Design review of a minibinder against RNA polymerase subunit beta

This site posed a mixed chemical problem: a binder had to satisfy the backbone of an exposed strand, cover a patch of leucines and tryptophans, and accommodate the charged residues around them. The target was DNA-directed RNA polymerase subunit beta from Amycolatopsis, possibly a single domain of it. All structures and binding outcomes here are computed estimates, and none was measured.

Target sequence: MDGNRIALRLGGLLGAVTMPATLGRKVAPSLHVRAMPAPALVHPGGERWTFLSGPGSATLEHMAALVPMGVSVVGDDALVVLPSPETEALDLWRWVDWPTRADLPAQAALLATTRALAAPVPTARSETP

Starting binder, 63 residues: QNLLPGVRIRREPVDDSPDGVVYIVDIDVDPEAADRSPTVLTARGIRDTVEEFRNGSLRRAAR

Here is the predicted structure of the unmutated complex.
């Protein structure tokens, strides 16, 4: 039923932000372009991604803008399952961006990037009836 | 015994399953150790932990 799992405890110097995969696919490349990549993983089913960050620093303004878009800041003392060879082989938890020697982005920077990309993209529908 | 500096690993059963184990990982970077950014040290702790699981070393040490 359950293979061995790795669960990372959050809090202190470590935070995490979870979001829909469709948004995560925009956020991850933007973080790379800005030279602040974050380890990112996908949850079973492929619908949600989690980014790891520095210490939790969500503001009410960020949360008001982001919760409607499905973004959650993972709380202190919560556990985040990290992909393992066993879970990746079963297509459960998988890395999207493998942890590298890159630093963890400040959570505020991750949230600001997410907010900018979560805004509705203007559709080019002027060409359709 | 910790195999990775600054990383603590504890085994817990999963949902009363006798076959399932969760390795609870705490990364305990001393914020007063001023020679590197604490977030860089935390990121390294995460990477080192993942690499040790890929190599099977943590499972052997946890026996």
């Amino acid at each position: 039923m359950d293979g061995n799992r790795i669960a990372l405890r959050l809090g202190g110097l470590l935070g995490a932000v979870t979001m829909p995969a469709t948004l995560g696919r925009k956020v991850a490349p933007s973080l790379h372009v800005r030279a602040m990549p974050a380890p990112a993983l996908v949850h079973p089913g492929g619908e949600r991604w989690t980014f790891l960050s520095g210490p939790g620093s969500a503001t009410l303004e960020h949360m008001a803008a982001l919760v409607p878009m499905g973004v959650s800041v993972v709380g202190d003392d919560a556990l985040v399952v990290l992909p393992s060879p066993e879970t990746e082989a079963l297509d459960l938890w998988r890395w999207v961006d493998w942890p590298t020697r890159a630093d963890l982005p400040a959570q505020a920077a991750l949230l600001a990037t997410t907010r900018a990309l979560a805004a509705p993209v203007p559709t080019a529908r002027s060409e359709t009836p | 015994q910790n195999l990775l500096p600054g990383v603590r690993i504890r085994r817990e059963p999963v949902d009363d399953s006798p076959d399932g184990v969760v390795y609870i990982v705490d990364i305990d970077v001393d914020p007063e150790a001023a020679d590197r950014s604490p977030t860089v040290l935390t990121a390294r702790g995460i990477r080192d932990t993942v690499e040790e699981f890929r190599n099977g070393s943590l499972r052997r040490a946890a026996r």

The binder's second strand paired with target R5, A7 and R9 through backbone hydrogen bonds, and binder D26 formed a salt bridge with target R9. Its helix ran from target L13 and D103, across L8, L14 and L52, to W95 and W98. Each round edited the working design, the best one so far, beginning with this binder.

Round 1. The T39Y/T42Y variant was predicted to bind worse. Binder T39 had hydrogen-bonded to target D103, whereas the tyrosine lay against target G54, P55 and L104. Binder position 42 kept target L14 but traded L104 for L13, which binder V29 no longer reached. The new aromatic packing may not have repaid the lost interactions.

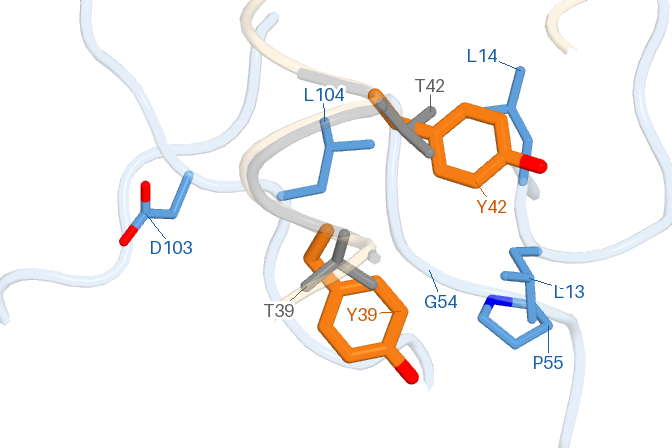
T39Y/T42Y, with old side chains gray, new ones orange, and target L13, L14, G54, P55, D103 and L104 blue. The close-ups each come from a single predicted structure, whose polar contacts are dashed; the text counts only contacts that most of the models share.

Round 2. There was reason to expect much weaker binding from V40F/A43F/I46F. Binder V40 and A43 had rested on the target's D103 loop, and binder I46 among target L8, L14 and L52. The variant could not be placed reliably. Three phenylalanines probably overfilled this closely fitted helix face.

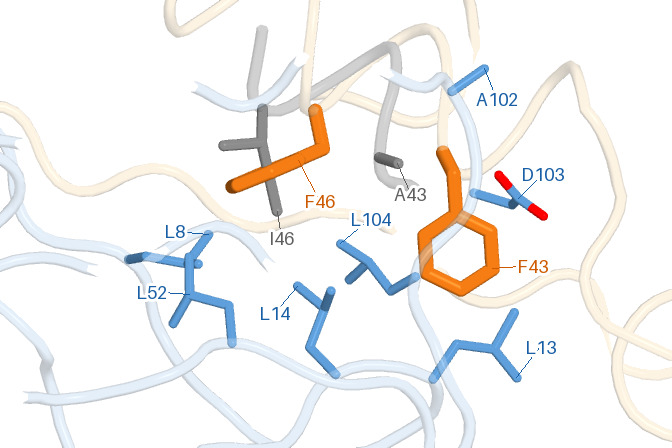
I46F and A43F near target L8, L14, L52, D103 and L104.

Round 3. Compared with the working design, D26N/S37N/V50L was predicted to bind worse. It removed the binder charge paired with target R9 and enlarged the valine facing target W95 and W98, while binder S37 had no stable partner. Either interface change could have mattered, but the new arrangement was uncertain.

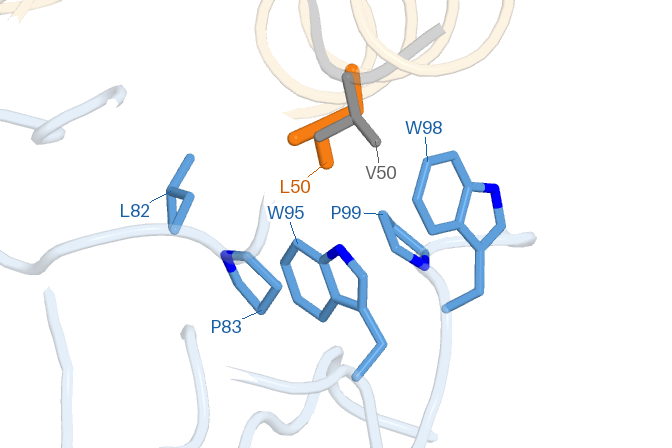
V50L beside target W95, W98 and P99.

Round 4. Altering the binder by I27L/T39D/R54S loosened its predicted grip. Binder I27 had touched target L8, T39 had bonded to target D103, and R54 had lain against target P85 and W98. No dependable structure emerged, although repulsion between the new aspartate and target D103 was plausible.

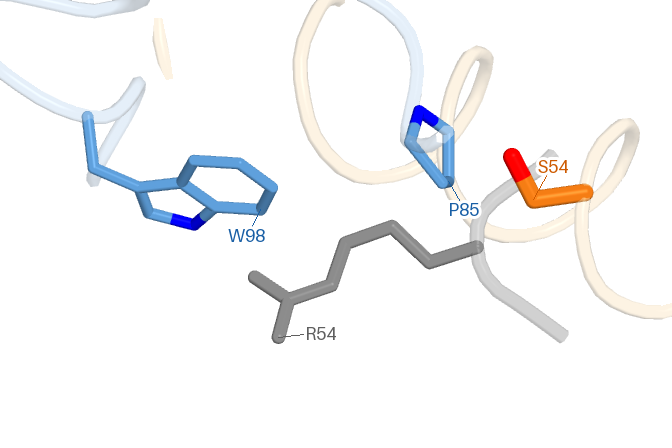
R54S beside target P85 and W98, with the variant laid onto the earlier design's pose.

Round 5. Under V21Y/Y23D/P38W, the modelled interface weakened. The binder shifted, and Y21 bonded to target N4 in place of the old backbone link to R5. Binder D23 kept the strand pairing but lost the tyrosine's contact with target N4. Binder W38 reached past target L13 to L14 and L104, while binder T42 and A43 lost contacts, suggesting that the large ring displaced its neighbours.

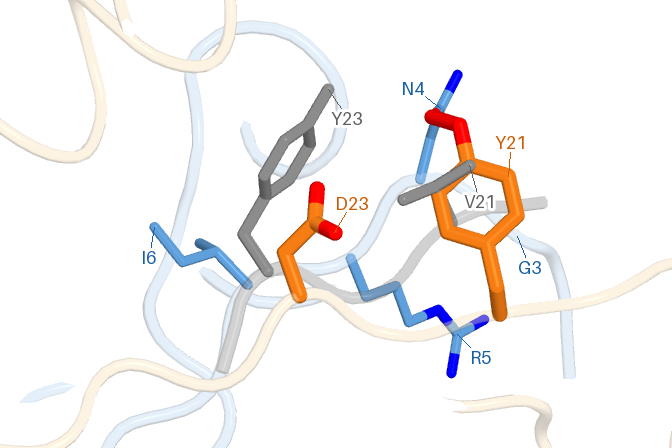
Y23D and V21Y along target G3, N4, R5 and I6.

Round 6. For predicted binding, V21H/V29I/P38L was detrimental. Binder V21 had paired with the backbone of target R5, and binder V29 and P38 had both met target L13. With the variant's position unresolved, the contacts offered no explanation.

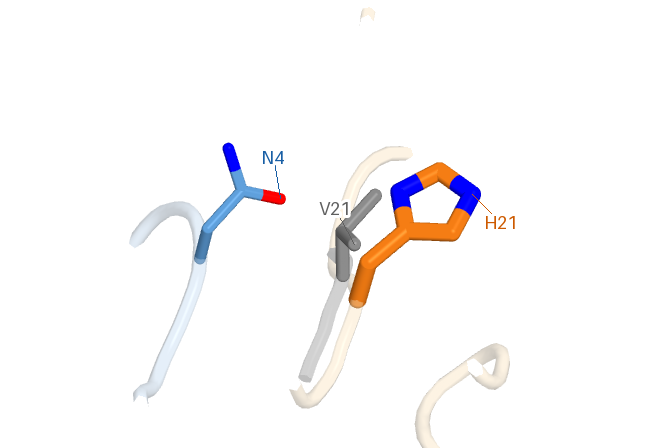
V21H beside target N4.

Round 7. The computed verdict on R10E/I24V/S37W was unfavourable. Of these binder residues, only I24 had steady partners, target R9 and L79. Shortening it may have cost packing, but the complex was too uncertain to confirm that.

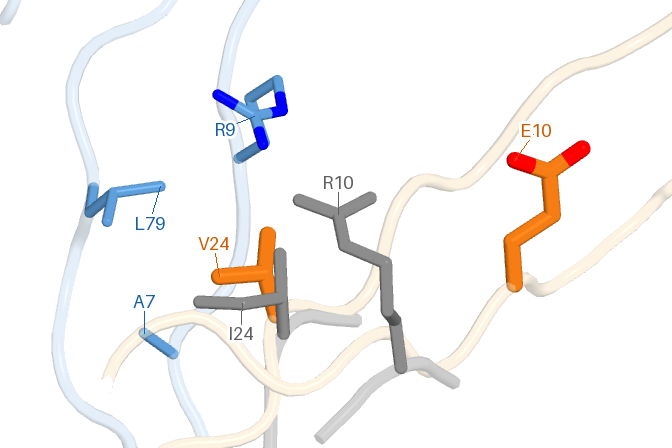
I24V and R10E near target A7, R9 and L79.

Round 8. V25L/D26Y/V40A was expected to weaken binding. Binder V25 had sat against target I6 within the paired strand, and V40 against target D103. No trustworthy pose was found. As in round 3, removing the acid that bridged to target R9 was a possible cause.

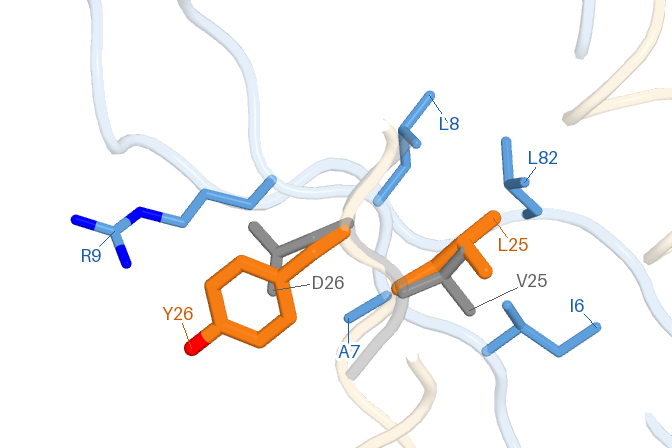
V25L and D26Y with target I6, A7, L8, R9 and L82.

Round 9. Set against the working design, D15A/T39D/R47L had worse predicted binding. Binder D15 had no regular contact, while R47 had leaned on target T100. The new geometry was unclear, but an acid again replaced the threonine bonded to target D103, a likely mismatch.

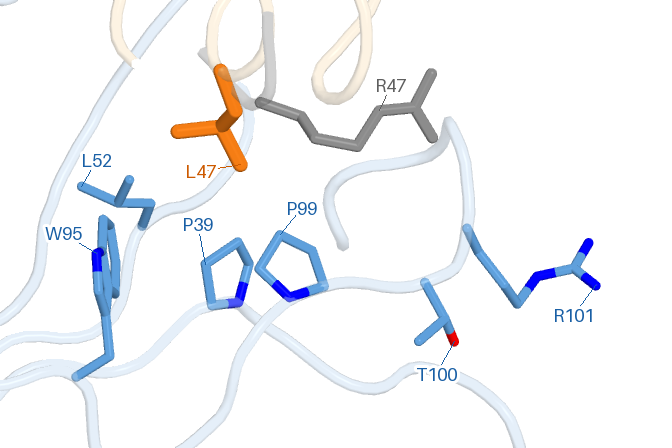
R47L near target W95, P99, T100 and R101.

Round 10. Changing the binder by D19E/Y23K/P38F greatly loosened its modelled hold. Binder D19 had only grazed target D2, whereas Y23 had covered target N4 and P38 had met target L13. The variant had no reliable placement. Losing the tyrosine ring or crowding the start of the helix may have contributed.

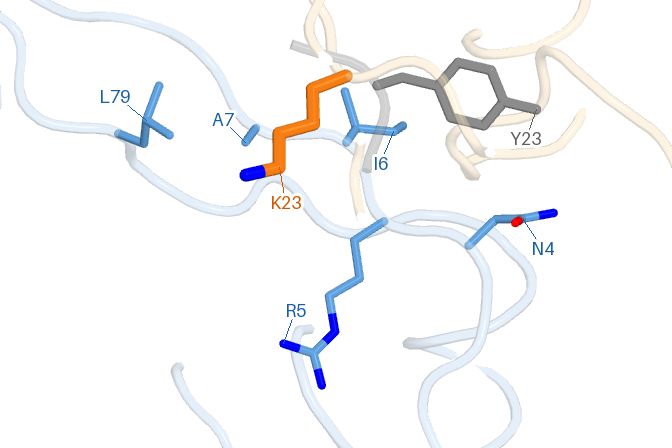
Y23K near target N4, R5, I6 and A7, with the variant superimposed on the earlier pose.

Round 11. With P38V/E51V/F53Y, the interface was predicted to become much weaker. In the binder helix, P38 had contacted target L13, E51 had brushed target W98, and F53 had rested on target I6. A hydroxyl might suit that last, nonpolar contact poorly, but no clear structure was available to separate the edits.

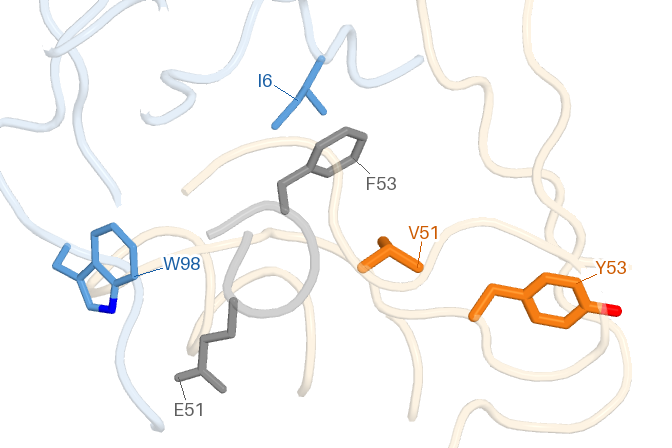
F53Y and E51V beside target I6 and W98, with the variant laid onto the earlier pose.

Round 12. R44E/R47A was beneficial for predicted binding. Binder R44 had lacked a steady partner, but E44 formed a salt bridge with target R101, as did the unchanged binder D48. Binder A47 met target P99 where the arginine had met T100, and binder V50 also reached that proline. Removing two positive charges and adding an acid probably suited the helix to target R101. Both edits entered the working design.

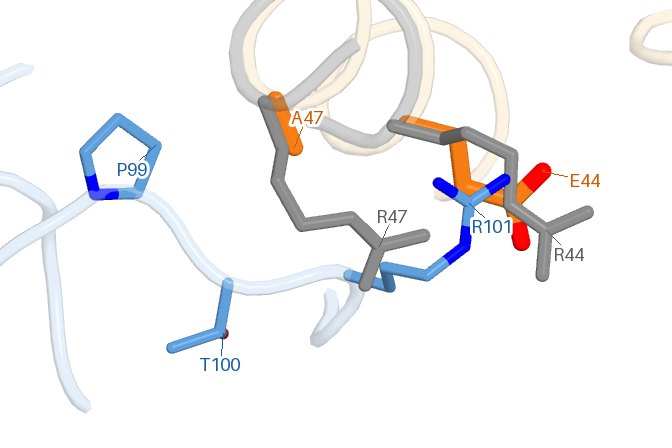
R47A and R44E beside target P99, T100 and R101.

Round 13. The computed verdict on I27V/T39I/I46V was strongly detrimental. It shortened binder I27, next to target L8, and I46, amid target L8, L14, L52 and P99. It also removed the binder hydroxyl at target D103. Underfilling and a lost hydrogen bond were reasonable suspects, though the pose remained undetermined.

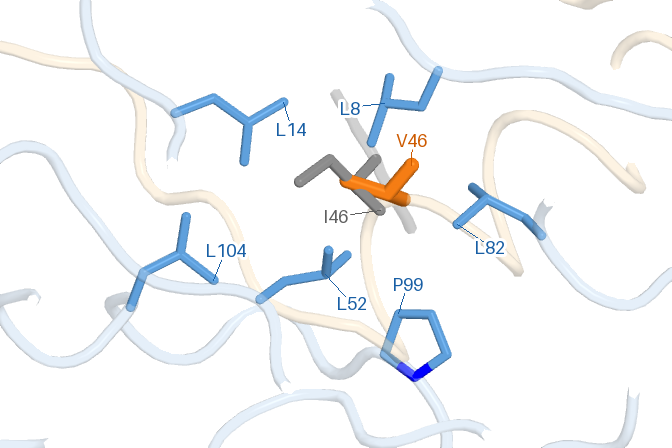
I46V among target L8, L14, L52 and P99, with the variant overlaid on the earlier pose.

Round 14. There was reason to expect stronger binding from V22D/S37P/T42V. Binder V22 had leaned on target R5, whereas D22 touched target N4 and took over binder V21's backbone pairing with R5. Binder V42 added target L13 and L104 to the threonine's contact with L14, plausibly because a small, wholly nonpolar side chain suited these leucines. Binder P37 made no lasting contact. All three edits were carried forward, their separate contributions unknown.

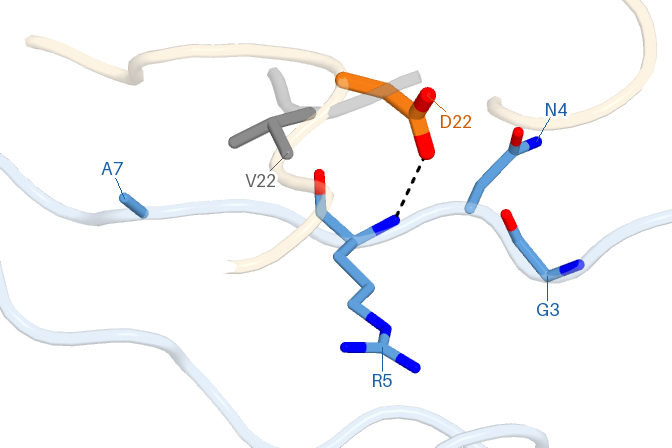
V22D alongside target G3, N4, R5 and A7.

Round 15. Against the working design, G20F/Y23H/L58F was predicted to bind worse. Binder position 20 still only skimmed target R5, and H23 kept the backbone pairing. Binder F58 lost the leucine's contact with target I6, and F53 left target R5. Reduced cover over the target strand may have explained the decline.

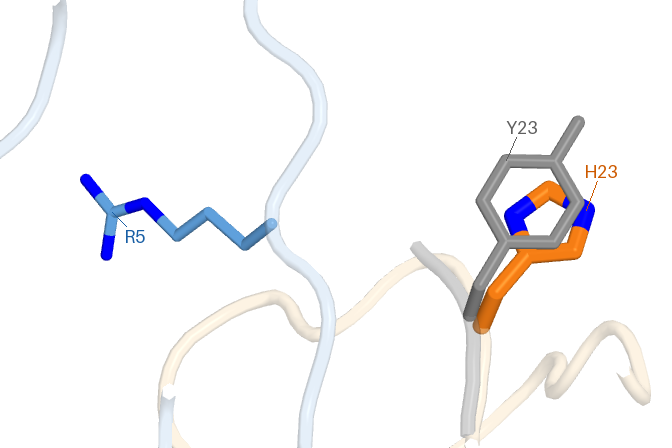
Y23H beside target R5.

Round 16. Altering the binder by V25I/V50F/R59N loosened its expected grip. Binder I25 and F50 kept the valines' partners, and position 59 moved its marginal contact from target N4 to M1 and D2. Binder A47 gained target T100, but F53 lost target N4 and R5. The added bulk may have disturbed the fit nearby.

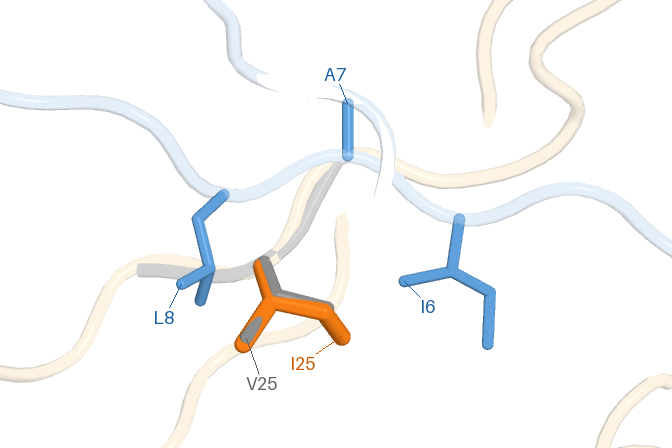
V25I against target I6, A7 and L8.

Round 17. Under V14R/A33K/T49A, the predicted interface grew stronger. Unlike the valine, binder R14 reached from its loop to bond with the backbone of target G3 and lie against R5, despite their like charges. Binder K33 had no steady contact, and A49, like the threonine, only grazed target I6. Binder V21 regained its pairing with target R5, while D19 lost contacts. Better backbone bonding may have outweighed the repulsion, and all three edits were kept.

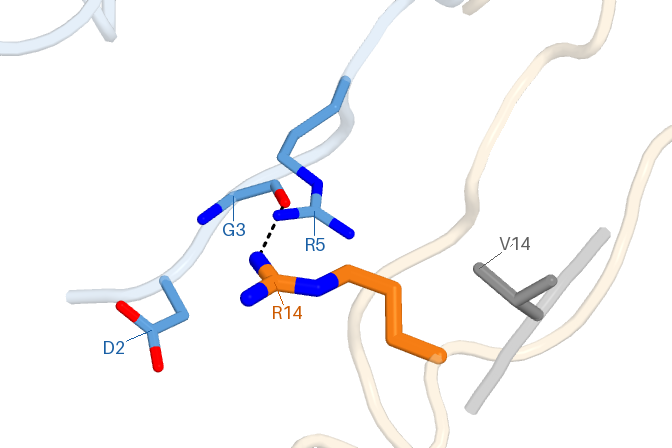
V14R near target D2, G3 and R5, with the old binder laid onto the new pose.

Round 18. For computed binding, V29I/E32R/E52M was beneficial. Binder I29 retained the loop's contact with target L13, positions 32 and 52 had no stable partners before or after, and binder I27 lost target L8. These contacts did not explain the gain. The edits were kept, including V29I, which had been part of a losing combination in round 6.

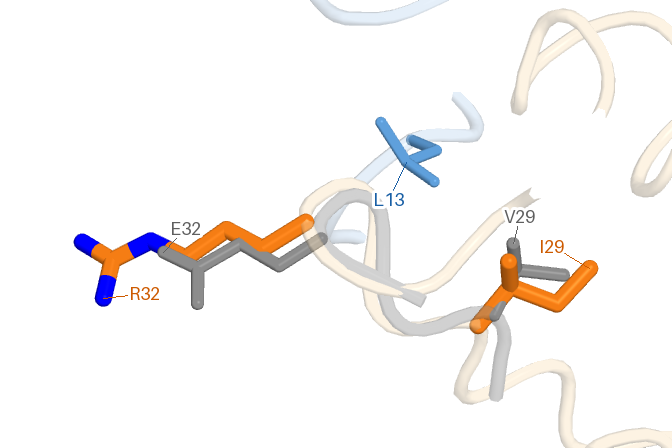
V29I and E32R with target L13.

The design from round 18 was the best overall, with a confidently modelled interface and far better predicted binding than the start. It carried V14R/V22D/V29I/E32R/A33K/S37P/T42V/R44E/R47A/T49A/E52M.

Final sequence: QNLLPGVRIRREPRDDSPDGVDYIVDIDIDPRKADRPPTVLVAEGIADAVEMFRNGSLRRAAR

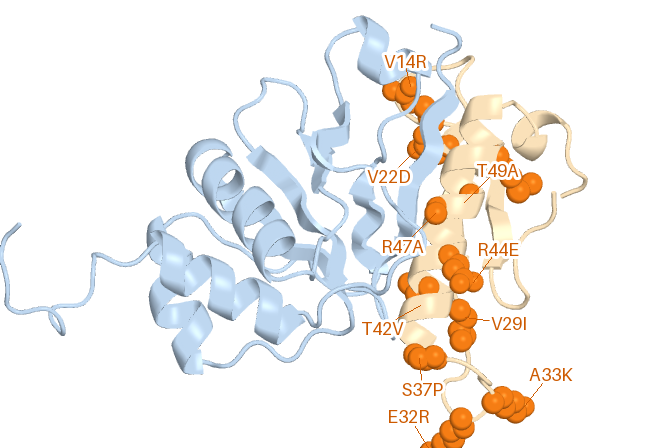
The whole final complex, with the target pale blue, the binder pale orange and side chains that differ from the start as orange spheres.

The predictions favoured a binder strand at positions 21 to 26 paired with target R5 to R9, retaining aromatic Y23 and compact V25. They also favoured acids facing the target's arginines: in the final model, binder D22 met target R5, D26 and D28 met target R9, and E44 and D48 met target R101. Along the binder helix, the preferred set was P38, V42 and I46 against the target leucines, the T39 hydroxyl at target D103, small residues at 43 and 47, V50 at target W95 and P99, F53 at target I6, and R54 at target P85 and W98.

The predictions disfavoured new aromatic bulk on the helix's contact face, resizing binder I46, removing the charge of D26, and replacing Y23, P38 or T39. Every edit was tried together with others, so these preferences for individual positions remain inferences.